# Binder edits against a Pseudonocardiaceae NUDIX hydrolase

Target, a NUDIX hydrolase from Pseudonocardiaceae: MVGMVAEFADGAGALVVWQRLTTEVVRRGEAFDVVEDVVLRPDGEREVKAHVVVRPSVAVLALDERDRVLLTRQWAYPHRCTQWRLPGGPVAPADAGPEEAARRELLGRTGVEADGWERVGVVHGADSVTDHAEHLYLATGLRERAEGGGAVWRPAFEHALELVDRGAIPHAGSAHALLAVALRRTRQRGLEVV

Starting minibinder: MIIDKIQSEKALKELLKLYEEIIKEVKKKGGSVEPPKITDAKQWDDDGNLVGLKQLDLIVKEKDKETTKRNYLTKEQVKETIKVLKKYL

Predicted structure:
Amino acid sequence: MVGMVAEFADGAGALVVWQRLTTEVVRRGEAFDVVEDVVLRPDGEREVKAHVVVRPSVAVLALDERDRVLLTRQWAYPHRCTQWRLPGGPVAPADAGPEEAARRELLGRTGVEADGWERVGVVHGADSVTDHAEHLYLATGLRERAEGGGAVWRPAFEHALELVDRGAIPHAGSAHALLAVALRRTRQRGLEVV
Amino acid sequence: MIIDKIQSEKALKELLKLYEEIIKEVKKKGGSVEPPKITDAKQWDDDGNLVGLKQLDLIVKEKDKETTKRNYLTKEQVKETIKVLKKYL
Repeated sequence: MVGMVAEFADGAGALVVWQRLTTEVVRRGEAFDVVEDVVLRPDGEREVKAHVVVRPSVAVLALDERDRVLLTRQWAYPHRCTQWRLPGGPVAPADAGPEEAARRELLGRTGVEADGWERVGVVHGADSVTDHAEHLYLATGLRERAEGGGAVWRPAFEHALELVDRGAIPHAGSAHALLAVALRRTRQRGLEVV
Repeated sequence: MIIDKIQSEKALKELLKLYEEIIKEVKKKGGSVEPPKITDAKQWDDDGNLVGLKQLDLIVKEKDKETTKRNYLTKEQVKETIKVLKKYL
């Protein structure tokens, strides 16, 4: 285990690592906890650092056979606005991991299941404040199974990219997943043109 | 994943020293510390894979206050930590 720390040296050639020793929950909330960590600085001194602990979340880029994206209408309380964003939500205690959460959230929000699943990436938003991570998935081979929990909009993939481009999809995981898939398609077209 | 794990022998020794200090100070003030509770940590790395660490909770009771000192440790680090804590619990 000690060798792993040495293997992750940064580009400056020196390993700069704050080691968390213990965590104390100083305020427990429904959606998040505020914690204070005792950390070990690289110089060997102890320091107290605070941050917000949030369950990881998921977002699903679901593409149907007509190349349409499933967006859901969600209220973003801290920003006091409604957003069109990818179906998703927090990983629940009963989920085996982010992919199981992604399958559950897609079904619950849209009534849709998918045959194909692929990982797109992860987003660390506001990462000086919180440890939150949003895991992003691509879902294909869609099947309608039930009525969804709310409004679903199915713009064409290219229209969803236009929305991202003009800032109409400010949710980071949604924009990231759309752009990541768009980049993959550009690389595929590049190989075909050659 | 990397952030949560005790990554060196130096850091593990410092953690164990901190636990000893906590237990001694709490007992000096008339409080108590329960034996640590160990569970599987529900943490996933940036690739979505289970990290496989243990969550160790040290519950500190003082007068009207209960707090939890938490850490994420490998199985081997848990074994070492328990050896040390048994001296004081």

All structures and effects on binding here are a prediction model's presumably reasonable guesses, and none was measured.

## The binder's first helix, third strand and N-terminal loop

L18G with N71F likely disfavored complex formation relative to the starting design, which remained the parent. In the binder's first helix, L18 had nestled against target L21, T22, V38 and R46, whereas glycine made no lasting contact. On the third strand, F71 traded a hydrogen bond to the target L21 backbone for contact with target T22, and the binder shifted. Losing the leucine's nonpolar bulk was a plausible cost, though the edits were not separated.

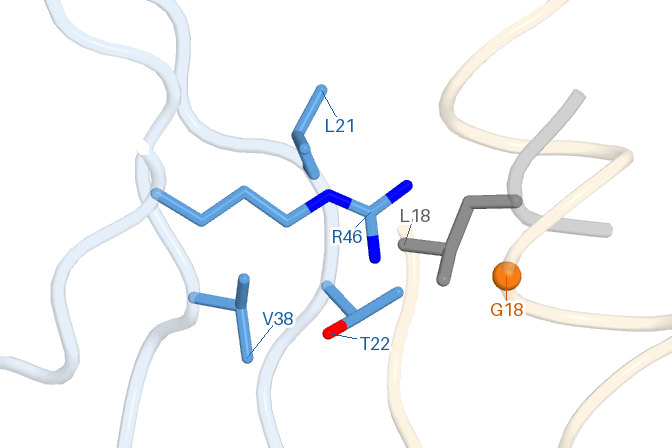
Binder L18G beside target L21, T22, V38 and R46, with the old side chain gray, the new one orange and target residues blue. Here and below, any dashes link polar atoms that lie close in one sampled model; the description keeps to bonds found in a majority of the models.

Change: Q7K and L53S. Predicted effect on the binder's hold on the target: tighter. Loop residue K7 kept the backbone hydrogen bond to target Q19, and position 53, on the second strand, had no steady contact before or after. The gain may have been indirect: binder M1 settled against target T23 and V53, and the I2 backbone bonded to target R20. Some contacts were lost, including binder D4's salt bridge to R20. This mutant became the parent.

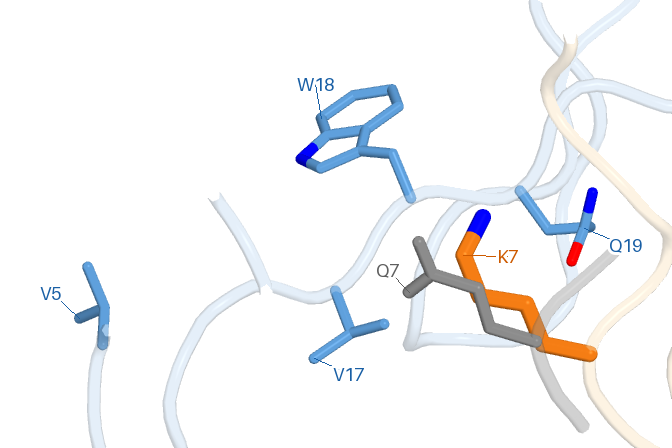
Binder Q7K with target V5, V17, W18 and Q19.

The sequence containing I2F and N71H was predicted to bind much more loosely and was dropped. Binder I2 had bonded through its backbone to target R20 and rested on target D131, but F2 only grazed R20, and binder M1 left target T23. H71 leaned on target T22, where asparagine had just brushed target L21. The aromatic ring at position 2 may have fitted poorly, although histidine could have shared the blame.

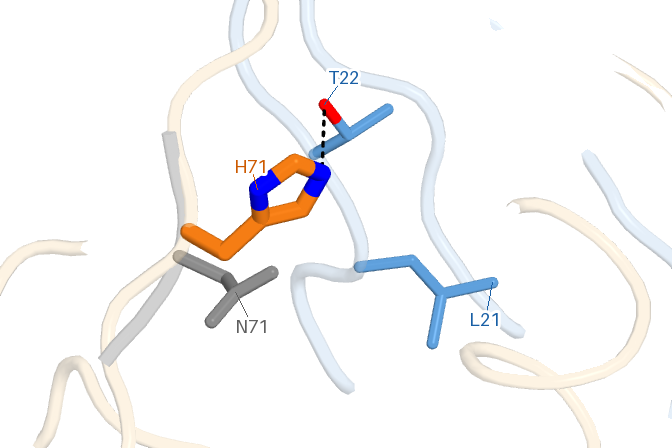
Binder N71H with target L21 and T22.

K7R with L15I likely disfavored complex formation, so the parent stayed. R7 exchanged the backbone bond to target Q19 for a bond to the backbone of target R20, bringing two positive side chains close together. In the helix, I15 touched target L21 as leucine had. The binder moved and lost contacts at M1 and I2. Repulsion between the arginines was one possible cause.

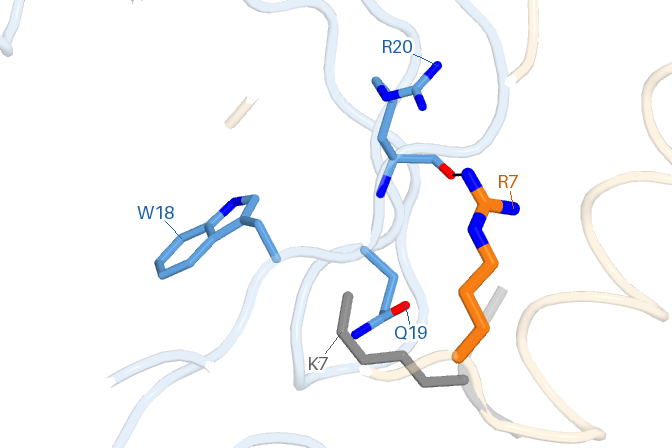
Binder K7R with target W18, Q19 and R20.

## Around target Q19, L21 and R46

Change: I6K and A11L. Modelled effect on the binder's hold: much looser, and neither edit was kept. Loop residue I6 had lain against target Q19 and L21, while lysine found no steady partner. Helix residue L11 still met Q19, but the binder shifted and contacts at its N-terminus fell away. A charged side chain probably made a poor cover for the target leucine, and extra bulk at position 11 may have added strain.

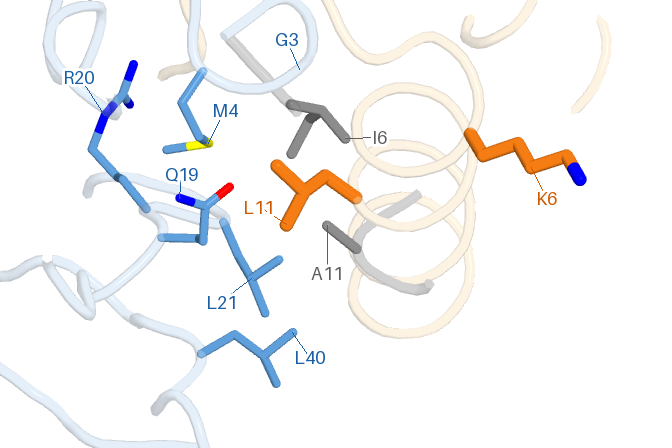
Binder A11L and I6K with target G3, M4, Q19, R20, L21 and L40.

The mutant containing D4S, E14V and L18R bound far more loosely in the prediction and was discarded. In the parent, D4 had engaged target R20, E14 had contacted target L21 and L40 and formed a salt bridge with target R46, and L18 had covered target L21, V38 and R46. The mutant could not be placed reliably, so its contacts were unknown. Removing an acid and adding a positive charge beside R46 would be expected to hurt.

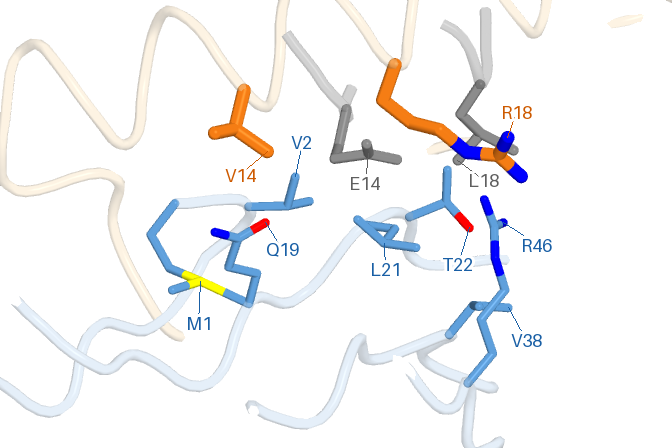
Binder L18R and E14V with target residues including L21, T22, V38 and R46.

I6N with V26N likely disfavored complex formation strongly, and the parent was retained. N6 only skimmed target Q19 and gave up isoleucine's contact with target L21. The binder repositioned, again losing contacts at M1 and I2. Helix position 26 had no steady target contact in either form, which pointed toward the polar replacement of I6, though N26 could have disturbed the binder's own fold.

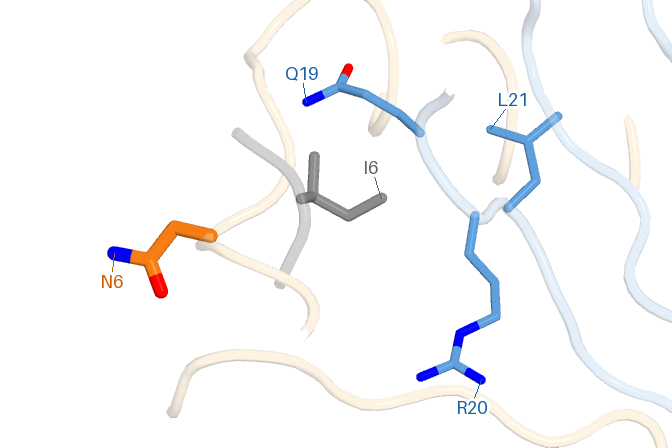
Binder I6N with target Q19, R20 and L21.

## The target strand from Q19 to E24 and nearby charges

Change: K17A, K69R and R70K. Computed effect on the hold: much looser, so the edits were set aside. Helix position 17 remained at the fringe of target R46. On the third strand, R69 preserved the salt bridge to target E24, and K70 preserved the backbone bonds to target T22 and T23. However, K70 lost arginine's packing against T23 and sat near the like charge of target R28, while binder M1 and I2 lost contacts. Conserving charge was apparently not enough to conserve the fit.

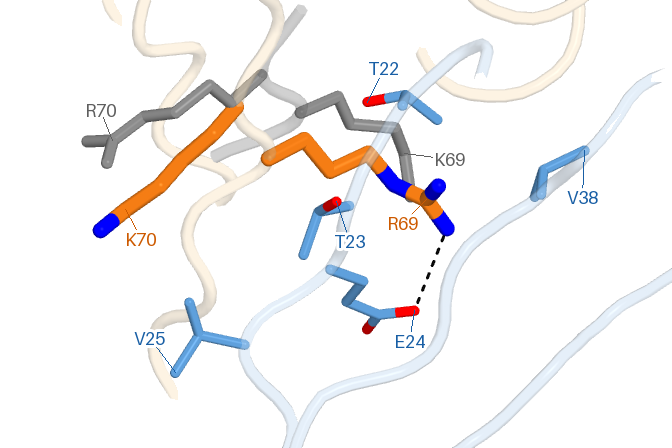
Binder R70K and K69R with target T22, T23, E24, V25 and V38.

The sequence containing L15A, E21R and D47S was predicted to bind much more loosely and went no further. Binder E21 had formed a salt bridge from the helix to target R46, and arginine turned that into a meeting of positive charges. A15 still reached target L21, loop residue S47 gained a backbone bond to target R119, and the binder shifted. Charge reversal was the readiest explanation, but it was not tested alone.

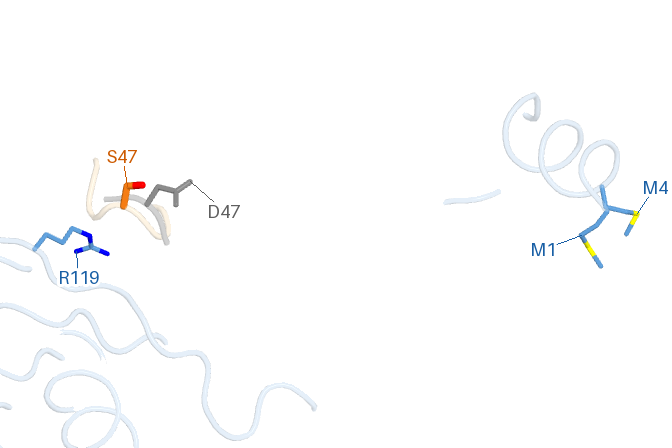
Binder D47S with target M1, M4 and R119.

K5E with L15I likely disfavored complex formation by a wide margin, leaving the parent in place. Loop residue E5 formed a salt bridge with target R20 but lost lysine's backbone bond to target Q19, while I15 stayed against target L21. The binder moved, shedding contacts at M1 and I2. The new charge pair may have pulled the loop out of position, although both mutants containing L15I shifted, so that edit was also suspect.

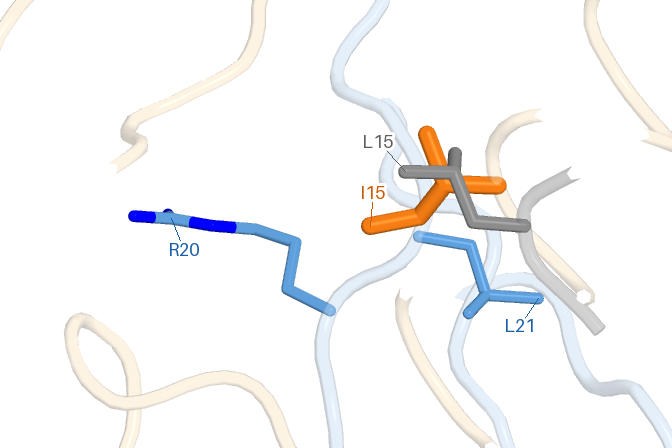
Binder L15I with target R20 and L21.

Change: I2L and L18I. Expected effect on the hold: looser, and the parent stood. L2 bonded through its backbone to target D131 instead of target R20. I18 still met target L21 and R46 but no longer reached target V38, and binder L15 came off L21. Both edits swapped isomers, suggesting that side-chain branching mattered at one or both sites.

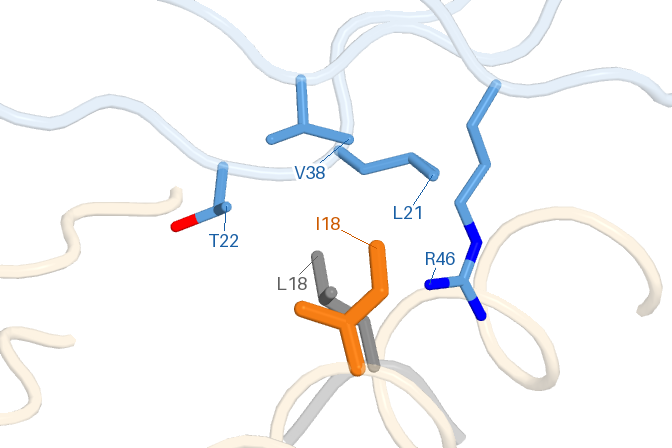
Binder L18I with target L21, T22, V38 and R46.

## The binder's loop and strands around target Q19 to L21

The mutant containing K5P, Q43E and N71T was predicted to bind about as tightly as the parent and was not adopted. P5 kept the backbone bond to target Q19, so that bond did not appear to need lysine. E43, on the first strand, made no steady contact. T71 gained a hydrogen bond to the target L21 backbone, perhaps offset by lost contacts: binder D4 to the target R20 backbone, binder E14 to target L21, and binder W44 to target A96.

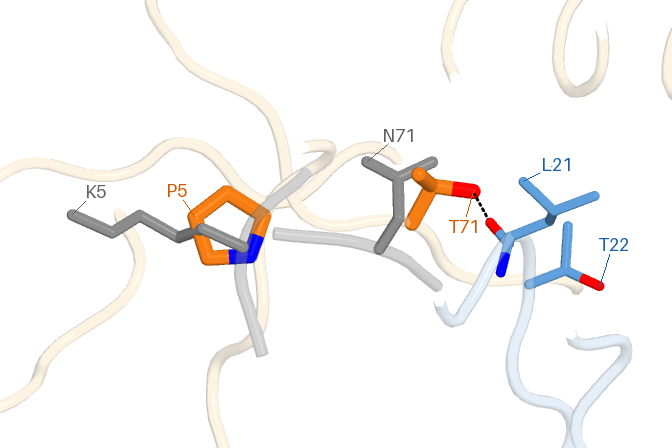
Binder N71T and K5P with target L21 and T22.

K7R, K17F and Y72D together likely disfavored complex formation strongly and were rejected. In the parent, K7 had bonded to target Q19, K17 had grazed target R46, and Y72 had lain against target R20. No dependable arrangement emerged for the mutant, so new contacts could not explain the result. Aromatic rings sit well against arginine, and losing the tyrosine may have contributed despite aspartate's complementary charge.

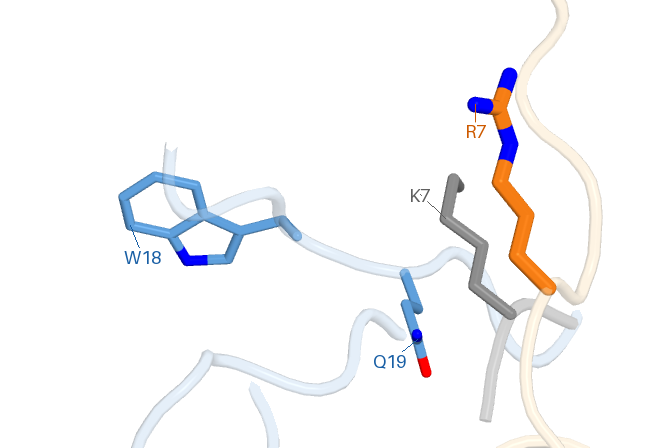
Binder K7R with target W18 and Q19.

Change: Q43E, G52S and N71T. Predicted effect on the hold: tighter, making this mutant the parent. T71 hydrogen-bonded to the backbone of target L21, a residue that asparagine had only brushed. E43 lightly touched target P56, and position 52, on the second strand, still had no steady contact. Q43E and N71T had brought no net gain alongside K5P, so either G52S helped, perhaps through the binder's fold, or proline had masked a benefit. The contacts did not settle which.

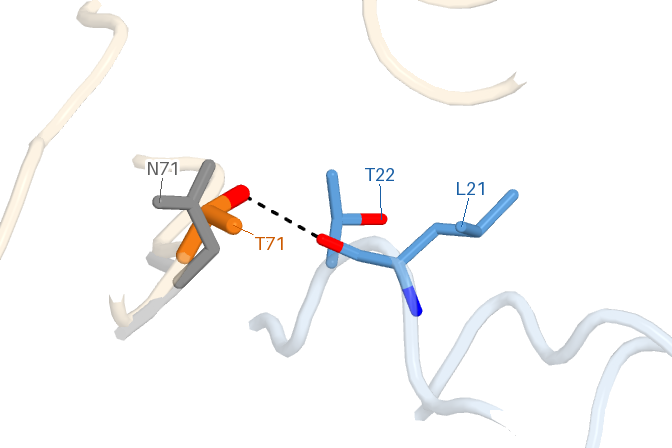
Binder N71T with target L21 and T22.

The sequence containing I6N and L89Q was computed to bind much more loosely than the new parent and was not kept. N6 again lost target L21 and scarcely reached target Q19, and binder M1 and I2 lost contacts. Position 89, at the C-terminus, had no steady contact with either side chain. Similar losses with different companion edits strengthened the inference that position 6 needed a nonpolar residue.

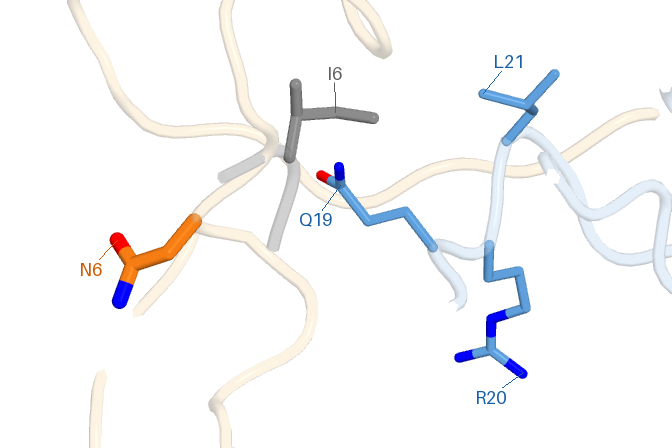
Binder I6N with target Q19, R20 and L21.

## The whole interface

The best design carried Q7K, Q43E, G52S, L53S and N71T. It was predicted to bind far better than the starting design, with a confidently modelled interface.

Final sequence: MIIDKIKSEKALKELLKLYEEIIKEVKKKGGSVEPPKITDAKEWDDDGNLVSSKQLDLIVKEKDKETTKRTYLTKEQVKETIKVLKKYL

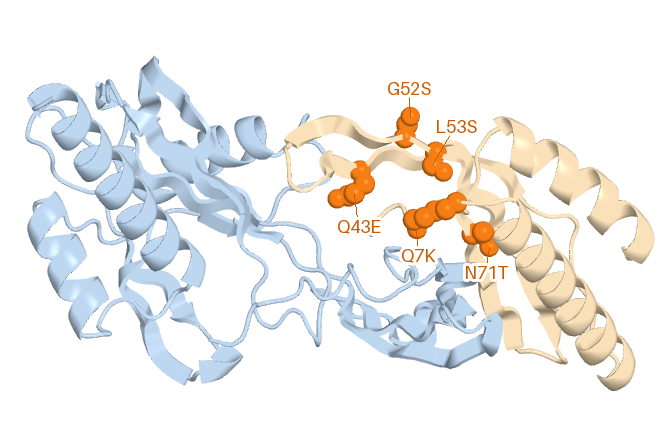
The final complex, with the target pale blue, the binder pale orange and side chains that differ from the start as orange spheres.

The predictions favored a binder that gripped the target strand from Q19 to E24 with backbone hydrogen bonds and covered target L21 with nonpolar side chains. Because edits always came in groups, the preferences at single positions remained inferences.

In the N-terminal loop, the favored arrangement had M1 against target T23 and V53, isoleucine at positions 2 and 6, and backbone bonds from positions 2, 5 and 7 to target R20 and Q19. In the helix, it had a small A11, leucines at 15 and 18 over target L21, and acids at 14 and 21 facing target R46. On the third strand, K69 paired with target E24, R70 ran alongside target T23, a small polar T71 bonded to the target L21 backbone, and aromatic Y72 met target R20. Binder W44, against target A96 to P98, and D46, beside target R119, V122 and H124, also carried the interface but were never edited.

The predictions argued against polar or charged residues at binder position 6, replacing L18, and placing new positive charge beside target R20 or R46. Rings at binder positions 2 and 71 appeared only in mutants with weaker predicted binding. Even conservative swaps deserved caution, since many of the poorer mutants dislodged the binder's N-terminus from the target.